Designing a minibinder against the UPF0276 protein GNF76_02205

A tyrosine on a surface loop marks the binding site on our target, the UPF0276 protein GNF76_02205. It shares the site with exposed leucines, a phenylalanine and several aspartates.

Target sequence: MMTLSSPHSASQTQAPGLPRRAGLGLKNQHFTQVLKTLPDVGFFEVHAENYMVAGGPFHHYLGLIREQYPLSLHGVGLSIGGEGPLNREHLARLAMLIERYQPHSFSEHLAWSSHGPVFLNDLLPLAYDHETLIRVCEHIDQVQTALKRPMLLENPSTYLQFQSSTLDETVFISEVIRRTGCGLLLDVNNVYVSCINHQRDPMGYIDALPLHAVGEIHLAGFAEDTDSLGDRLLIDDHGAPIDNAVWHLYQQVLERTGPVATLIERDNQVPAFSVLHAEARQADRHLMEVCS

Starting 86-residue binder: MKVVLLPPDDSSNDRLDRAAYAMQRKMEAFGVDLTEPLDLEFEDEDGDEYTIRFENDAEGVLRLRIFDEDGDEVTHLFPEASRASR

Structure prediction before any mutation:
């Protein structure tokens, strides 16, 4: 049962879902350590598509872990922003995973992507115009209907912008949420990377988002590069420790939202579990600071 | 896949060059293996049209190349994209 109430006491007004704790992306190299030690984390998140192929050991381990922890399913393959109809077979596979694992949360990207070996969802921006808004809302309605639950929509990390966009990204996201009732997965690292690369103020972006709808936060690292002119060029590779600037932005977000489930995301250069757990503990300290 | 893109704010070939390089770096980091070239089409602020192409070479290395509207490769005119061609 989920309920919503006044946002002034955000920890008290959140609908049932993921605990308002730090969680970790579940990596296959850590399965046995997680099961042996049962670390004190709020939840695990997996990429849904990794569990759609026949693979006995993955389902075995995820089942055992789900017995001990809340689970978030994070999708990368629906192509919510795509121009064509949603892939019905993919939706059916998602529905099967949800039935099997009963996750506390499901999320997807505001992007288009291709299925199979090529996922482009973090690379290609959408043209934020009225036609796209209608299509994205229709796709999200289909997803929420097929899966029989609300979803969270994640803000993108973009390197390019379409001139044909008639709406700011934050206005677009706000309208999607208003029309569909979906929530927001706020990726703070995406905000930082995109804003630095586009010479924009990250807090200006944050303050323009519908923060009342945030149901999960992602934190990640980026690679620092410099272009031939000496300007910063951040690469959203999820392969580095969380930068101090991203931690600072996260604290600013929490001051506005109160405690929200927070994922430590590391997809590349995956370190020992203890390193990720330490970052989760840091996020938990920030979450505790806004709980009261 | 072909996408019509526009240059970023303060747009110049430098910003499109930066974006293409960052996209190549991200695809490399996530181990993207393209079975056919990915072409992104754009027009710069002067109205010149280009194609940014991402493709795996015969050794499986992801390459970034830029072509003008006549189909001639012009990667060497883009400092950041040239870095990715190694």
């Amino acid at each position: 049962m989920m309920t919503l109430s006044s946002p002034h006491s955000a920890s008290q007004t959140q609908a049932p879902g993921l605990p308002r704790r730090a969680g970790l992306g579940l990596k296959n190299q850590h399965f046995t350590q997680v099961l042996k030690t049962l670390p004190d984390v709020g939840f695990f998140e997996v990429h849904a598509e990794n569990y759609m192929v026949a693979g006995g050991p993955f389902h075995h381990y995820l089942g055992l872990i789900r017995e001990q922890y809340p689970l978030s399913l994070h999708g990368v393959g629906l192509s919510i922003g795509g121009e064509g109809p949603l892939n019905r077979e993919h939706l059916a596979r998602l529905a099967m995973l949800i039935e099997r694992y009963q996750p506390h949360s499901f999320s997807e990207h505001l992007a288009w992507s291709s299925h199979g070996p090529v996922f482009l969802n973090d690379l290609l921006p959408l043209a934020y115009d009225h036609e796209t808004l209608i299509r994205v809302c229709e796709h999200i309605d289909q997803v929420q209907t097929a899966l029989k639950r609300p979803m969270l929509l994640e803000n993108p990390s973009t390197y390019l912008q379409f001139q044909s966009s008639t709406l700011d990204e934050t206005v677009f996201i706000s309208e999607v949420i208003r029309r569909t009732g979906c929530g927001l997965l706020l990726d703070v690292n995406n905000v930082y990377v995109s804003c630095i690369n586009h010479q924009r103020d990250p807090m200006g972006y944050i303050d323009a988002l519908p923060l009342h709808a945030v149901g999960e936060i992602h934190l990640a690292g980026f690679a620092e590069d410099t272009d031939s002119l000496g300007d910063r060029l951040l690469i959203d590779d999820h392969g580095a420790p969380i930068d101090n600037a991203v931690w600072h932005l996260y604290q600013q977000v929490l001051e506005r939202t109160g405690p929200v489930a927070t994922l430590i995301e590391r997809d590349n250069q995956v370190p020992a579990f203890s390193v990720l757990h330490a970052e989760a503990r840091q996020a938990d300290r920030h979450l505790m600071e806004v709980c009261s | 896949m072909k996408v019509v893109l526009l240059p970023p704010d303060d747009s110049s070939n430098d910003r499109l060059d930066r974006a293409a390089y960052a996209m190549q770096r991200k695809m490399e980091a996530f181990g993207v293996d393209l079975t056919e070239p990915l072409d992104l089409e754009f027009e710069d602020e002067d109205g010149d049209e280009y194609t940014i192409r991402f493709e795996n070479d015969a050794e499986g290395v992801l390459r970034l190349r830029i072509f003008d509207e006549d189909g001639d490769e012009v990667t060497h005119l883009f400092p950041e994209a040239s870095r990715a061609s190694r």

Every structure and binding outcome here is a computational prediction, and none comes from an assay.

That tyrosine is Y159. Like it, all residues numbered above 100 belong to the target, and all lower numbers refer to the binder. At the start, the binder's first helix lays A19, A22 and M23 against Y159, while R18, R25 and K26 pair with target aspartates. Its first strand meets W112 and F162, and its second helix reaches D225 through S228. A script chooses the mutations, and each variant is built from and compared with the current lead, the best design so far.

Once E80Y is made, the binder is predicted to grip the target far more loosely than the starting design does. E80, on the second helix, hydrogen-bonds to the side chain and backbone of S228. Tyrosine instead bonds to D227 and leans on L229 and L233. Meanwhile R18 loses its links to D227 and N197, and R83 its bond to T226, so the bulky ring probably disturbs a wider polar network. E80 stays.

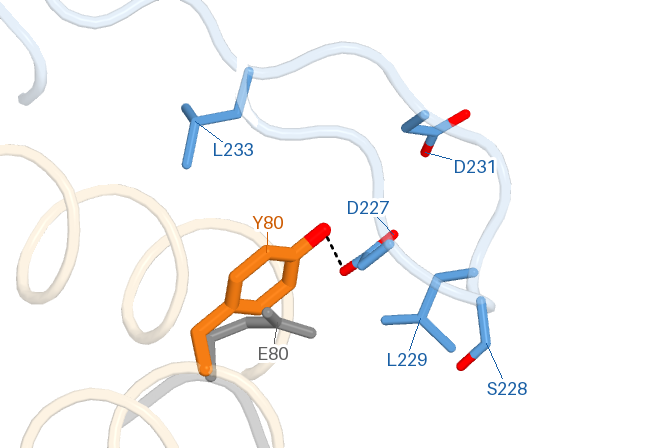
E80Y, with the old side chain in gray, the new one in orange and target residues, including D227, S228 and L229, in blue. The close-ups each come from a single predicted structure, whose polar contacts are dashed; only those that persist from model to model count as bonds in the text.

All told, the D9V/S11Q variant is predicted to bind more strongly. In the loop after the first strand, D9 only grazes Q161, whereas valine rests against F162 and bonds through its backbone to Q163. Position 11 has no lasting contact before or after. The binder shifts, with V4 replacing M1 at W112 and P7 reaching F162. Covering that aromatic ring with nonpolar groups plausibly helps, though neither mutation is tested alone. This variant becomes the current lead.

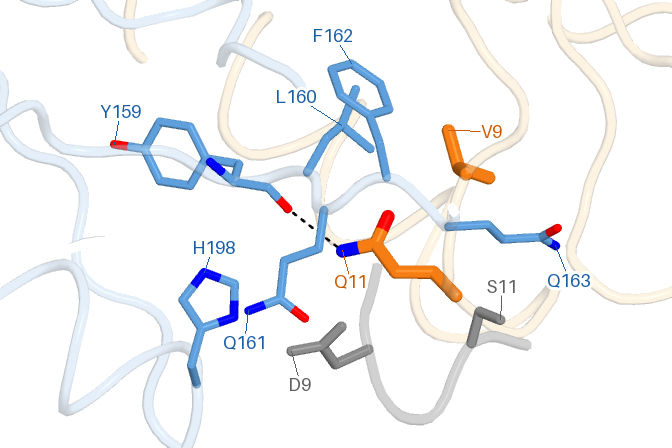
D9V/S11Q beside target Q161, F162 and Q163, with the old binder laid onto the new pose.

In our computational screen, A19Q/E45Q/R83Y is predicted to weaken binding greatly. Glutamine at 19 keeps alanine's contacts with Y159 and L160 and adds H198, while loop position 45 loses a faint touch on Q163. Tyrosine at 83 lies against S228, giving up arginine's salt bridge to D225 and its bond to the T226 backbone. The lost charge pair and crowding at 19 are both reasonable suspects. The lead is unchanged.

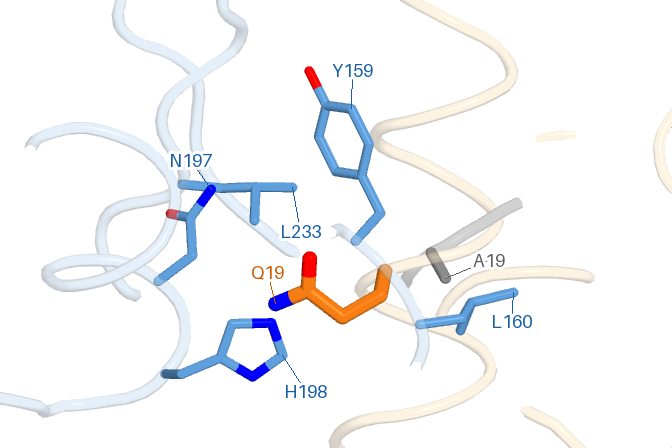
A19Q with target Y159, L160 and H198.

Our calculations indicate that A22S/M23Y disfavors complex formation. Serine at 22 keeps Y159 but loses L233. Tyrosine at 23 retains methionine's partners, L123, Y159 and L160, and adds D122. This largely nonpolar patch may be a poor home for a serine hydroxyl or a rigid ring, and neither mutation is kept.

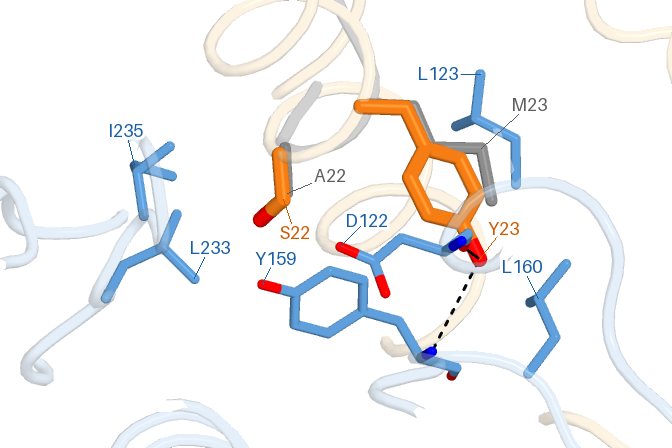
A22S/M23Y among target D122, L123, Y159, L160 and L233.

Variant R18M is modelled as a poorer binder. Arginine forms a salt bridge with D227 and hydrogen bonds to the backbones of N197 and R232, while methionine preserves only the contact with L233. R15 picks up the N197 bond, apparently without making up the difference. The charged tip seems to matter, and R18 remains.

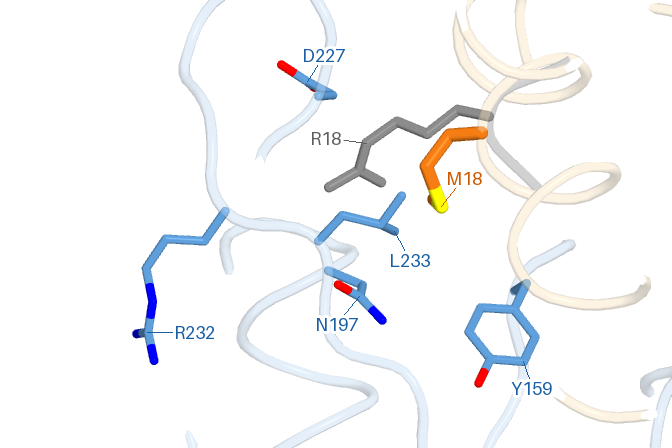
R18M with target N197, D227, R232 and L233.

With M23L in place, the binder is expected to hold the target about as tightly as the current lead does. Leucine stays on L123 and trades Y159 and L160 for L120, while D14 gains contacts with L160 and Q161. A medium-sized nonpolar side chain seems sufficient here. The lead keeps methionine.

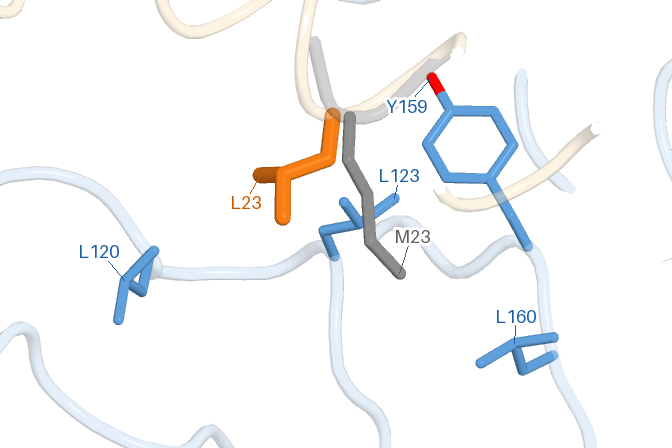
M23L with target L120, L123, Y159 and L160.

Overall, the R18Q/L38I variant is computed to bind more weakly. Glutamine hydrogen-bonds to D227 but lacks arginine's charge and its bonds to the target backbone. On the second strand, position 38 moves from L120 to H115. The effects are not separated, but the resemblance to R18M points toward the missing arginine. Both mutations are dropped.

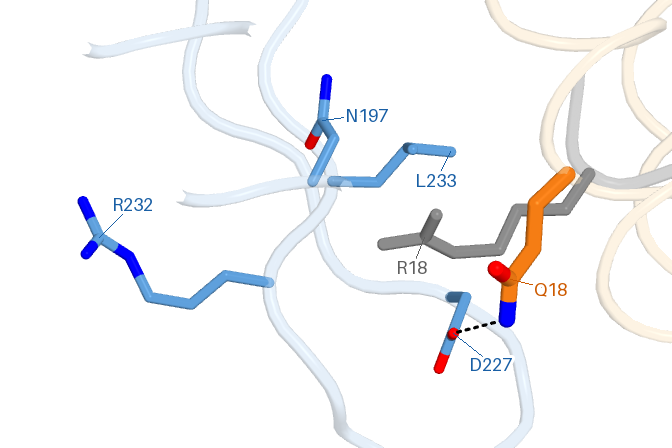
R18Q with target N197, D227, R232 and L233.

Our screen predicts that F42L/E80D/S82A strengthens binding. Aspartate at 80 keeps glutamate's hydrogen bonds to S228 and still sits near the like-charged D227. Positions 42, on the second strand, and 82, on the second helix, make no sustained target contact in either form. The contacts therefore leave the gain unexplained. All three mutations enter the current lead.

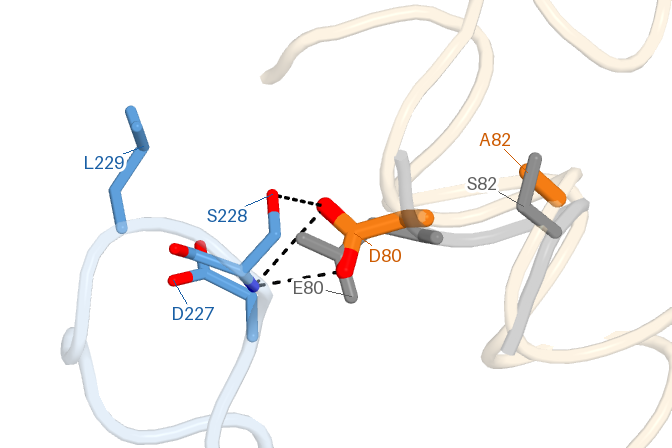
E80D/S82A with target D227, S228 and L229.

By our calculations, N13Y/E45Q is roughly neutral toward complex formation. Early in the first helix, N13 merely brushes Q161 and R200, whereas tyrosine settles against Q199 and R200. Position 45 skims Q163 either way. K26 gains F119 but loses its salt bridge to D122, so gains and losses may cancel. The lead stands.

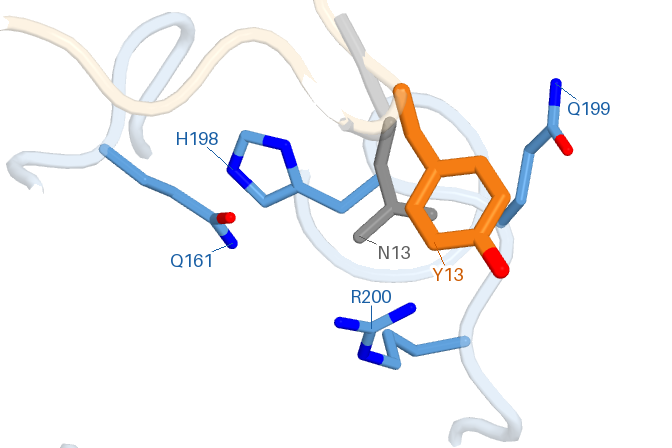
N13Y near target Q161, Q199 and R200.

Variant A19G/M23S/L34H is predicted to be a severely compromised binder. Glycine at 19 loses Y159 and L160, and serine at 23 exchanges methionine's nonpolar contacts for a hydrogen bond to D122. Loop position 34 has no regular partner before or after. The binder adopts a different pose, plausibly because the helix has lost much of its hydrophobic face; glycine also tends to destabilize helices. The variant is discarded.

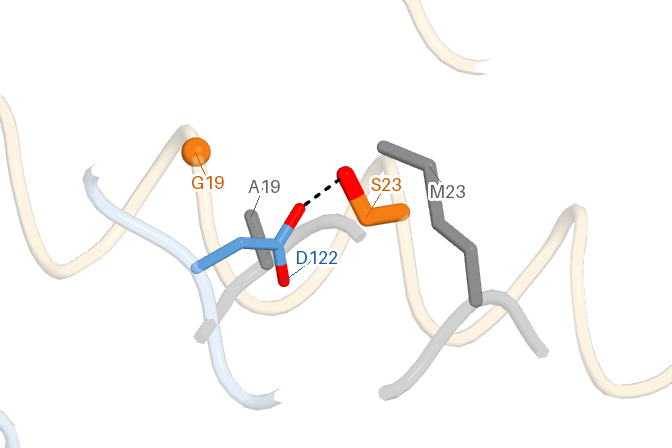
A19G/M23S with target D122, the old binder superimposed on the new pose.

Once A22H/K26E/R83F is made, the modelled grip is far looser than the current lead's. Histidine at 22 keeps Y159 and L233 and bonds to the L234 backbone. Glutamate at 26 finds new hydrogen bonds but forfeits lysine's salt bridges to D122 and D236, placing negative charge beside D236. Phenylalanine at 83 leaves D225 and T226 for D227 and S228, and the pose shifts. Removing positive charges from this acidic surface is a likely cost. Nothing is carried forward.

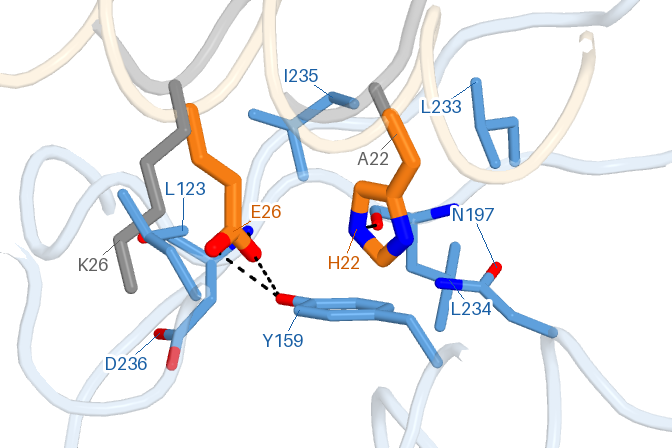
A22H/K26E with target Y159, L233, L234 and D236.

Taken as a whole, D14Y/R15V/R18Y is predicted to bind more weakly. Tyrosine at 14 swaps a hydrogen bond to H198 for bonds to D227 and D231. Both arginines give up salt bridges to D227: valine at 15 scarcely reaches Y159, and tyrosine at 18 retains only N197 and L233. Neutral hydrogen bonds appear not to replace those charge pairs, and the lead is retained.

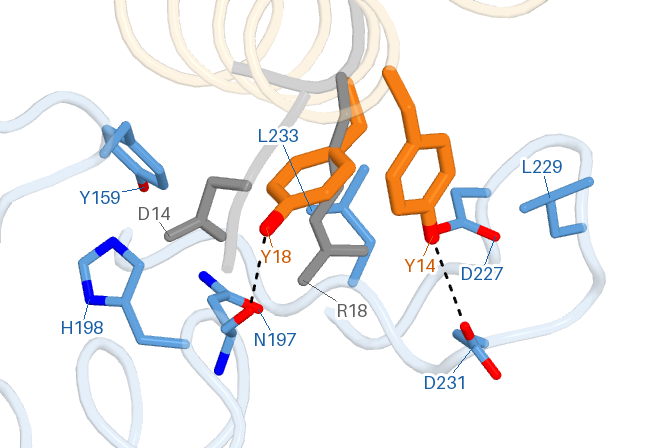
D14Y/R18Y with target N197, H198, D227, D231 and L233.

In the screen, A29S/V32F is predicted to leave binding about the same. Position 29, late in the first helix, remains at the fringe of D237 and N268. In the following loop, phenylalanine extends valine's contact with F119 to V118 and L120. The extra contact brings no evident benefit, and neither mutation is adopted.

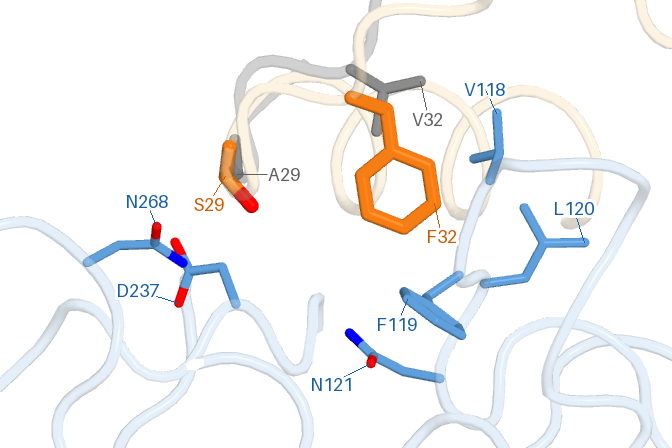
A29S/V32F with target V118, F119, L120, D237 and N268.

Our calculations suggest that D10G/N13P/D14A makes little difference to complex formation. Glycine at 10 loses contact with Q163 but keeps the backbone hydrogen bond to Q161, which needs no side chain. Proline at 13 sheds only marginal contacts, and alanine at 14 loses the bond to H198. The original side chains seem dispensable, although the lead keeps them.

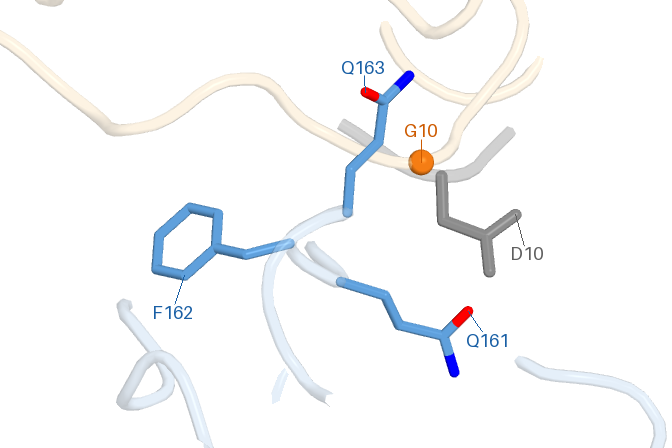
D10G beside target Q161, F162 and Q163.

Variant P8G behaves as a weaker binder in the predictions. Proline nestles against Q163 and shares a backbone hydrogen bond with it. Glycine keeps neither interaction, and its neighbors V9 and D10 lose their packing against F162 and Q163. Proline's rigidity probably holds this loop in a shape that fits the target. P8 stays.

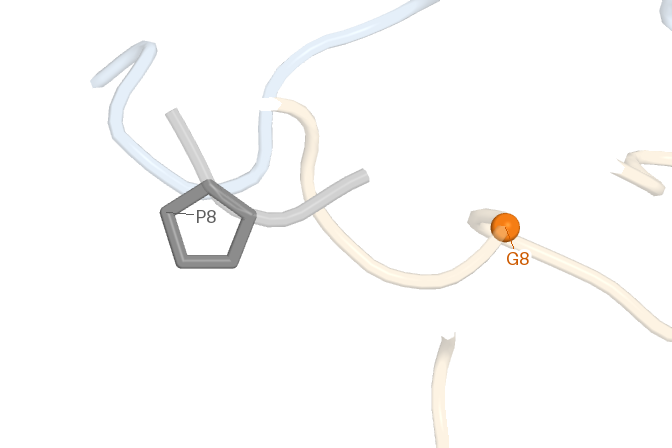
P8G, with the old binder laid onto the new pose and no target residue close enough to draw.

After K2I, the binder is expected to grip about as tightly as the current lead. In that lead, the first-strand lysine has no persistent partner. Isoleucine reaches P117 and V118, and V4 gains H115, but these contacts may be too peripheral to matter. Lysine is retained.

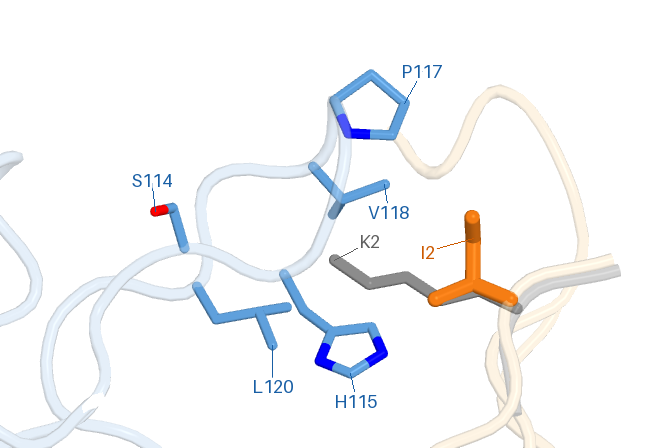
K2I near target H115, P117 and V118.

All told, the G31R variant is predicted to bind more strongly. Neither glycine nor arginine at this loop position holds a target contact. Nearby, K26 gains a hydrogen bond to the N121 backbone and loses L123. Added positive charge near an acidic surface, or a less flexible loop, could help, but the contacts do not settle the cause. G31R joins the current lead.

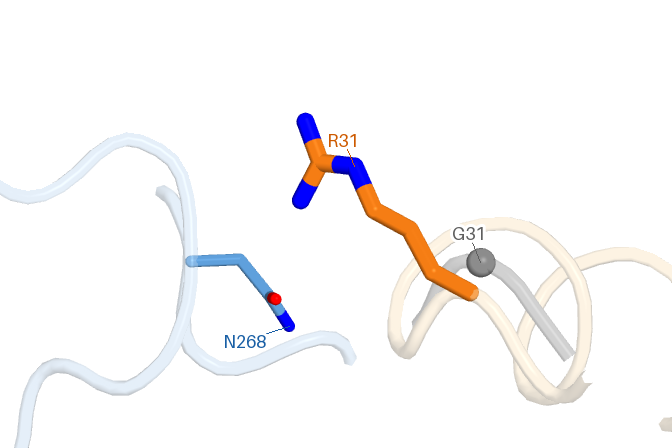
G31R with target N268.

The best design overall carries D9V/S11Q/G31R/F42L/E80D/S82A. It is predicted to bind far better than the start, and its interface is modelled with confidence.

Final sequence: MKVVLLPPVDQSNDRLDRAAYAMQRKMEAFRVDLTEPLDLELEDEDGDEYTIRFENDAEGVLRLRIFDEDGDEVTHLFPDAARASR

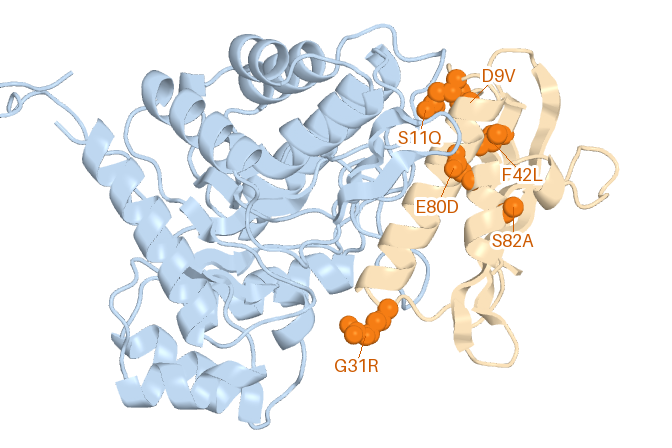
The final complex, with the target in pale blue, the binder in pale orange and side chains that differ from the start as orange spheres.

The predictions favor a first helix that combines nonpolar contacts with positive charge. Against the target's L123, Y159, L160 and L233, they favor alanine at 19 and 22 and methionine or leucine at 23, although alternatives to those alanines appear only alongside other mutations. Arginine at 18 has the clearest support among the charges, pairing with D227 while bonding to the target backbone. K26 at D236 and the second helix's R83 at D225 fit the same pattern, on evidence from combined mutations. Y21, R25, M27 and F30 also line the interface but are never varied.

Elsewhere, the predictions favor proline at 8 in a loop that follows the target backbone from Q161 to Q163, the V9 and Q11 pair with valine against F162, and an acidic residue at 80 that bonds to S228. They disfavor tyrosine at 80, glycine at 8, and variants that strip the first helix's nonpolar face or remove the positive charges facing the target's aspartates. Extra hydrophobic contact at positions 2, 13 and 32 brings no predicted gain in the variants tried.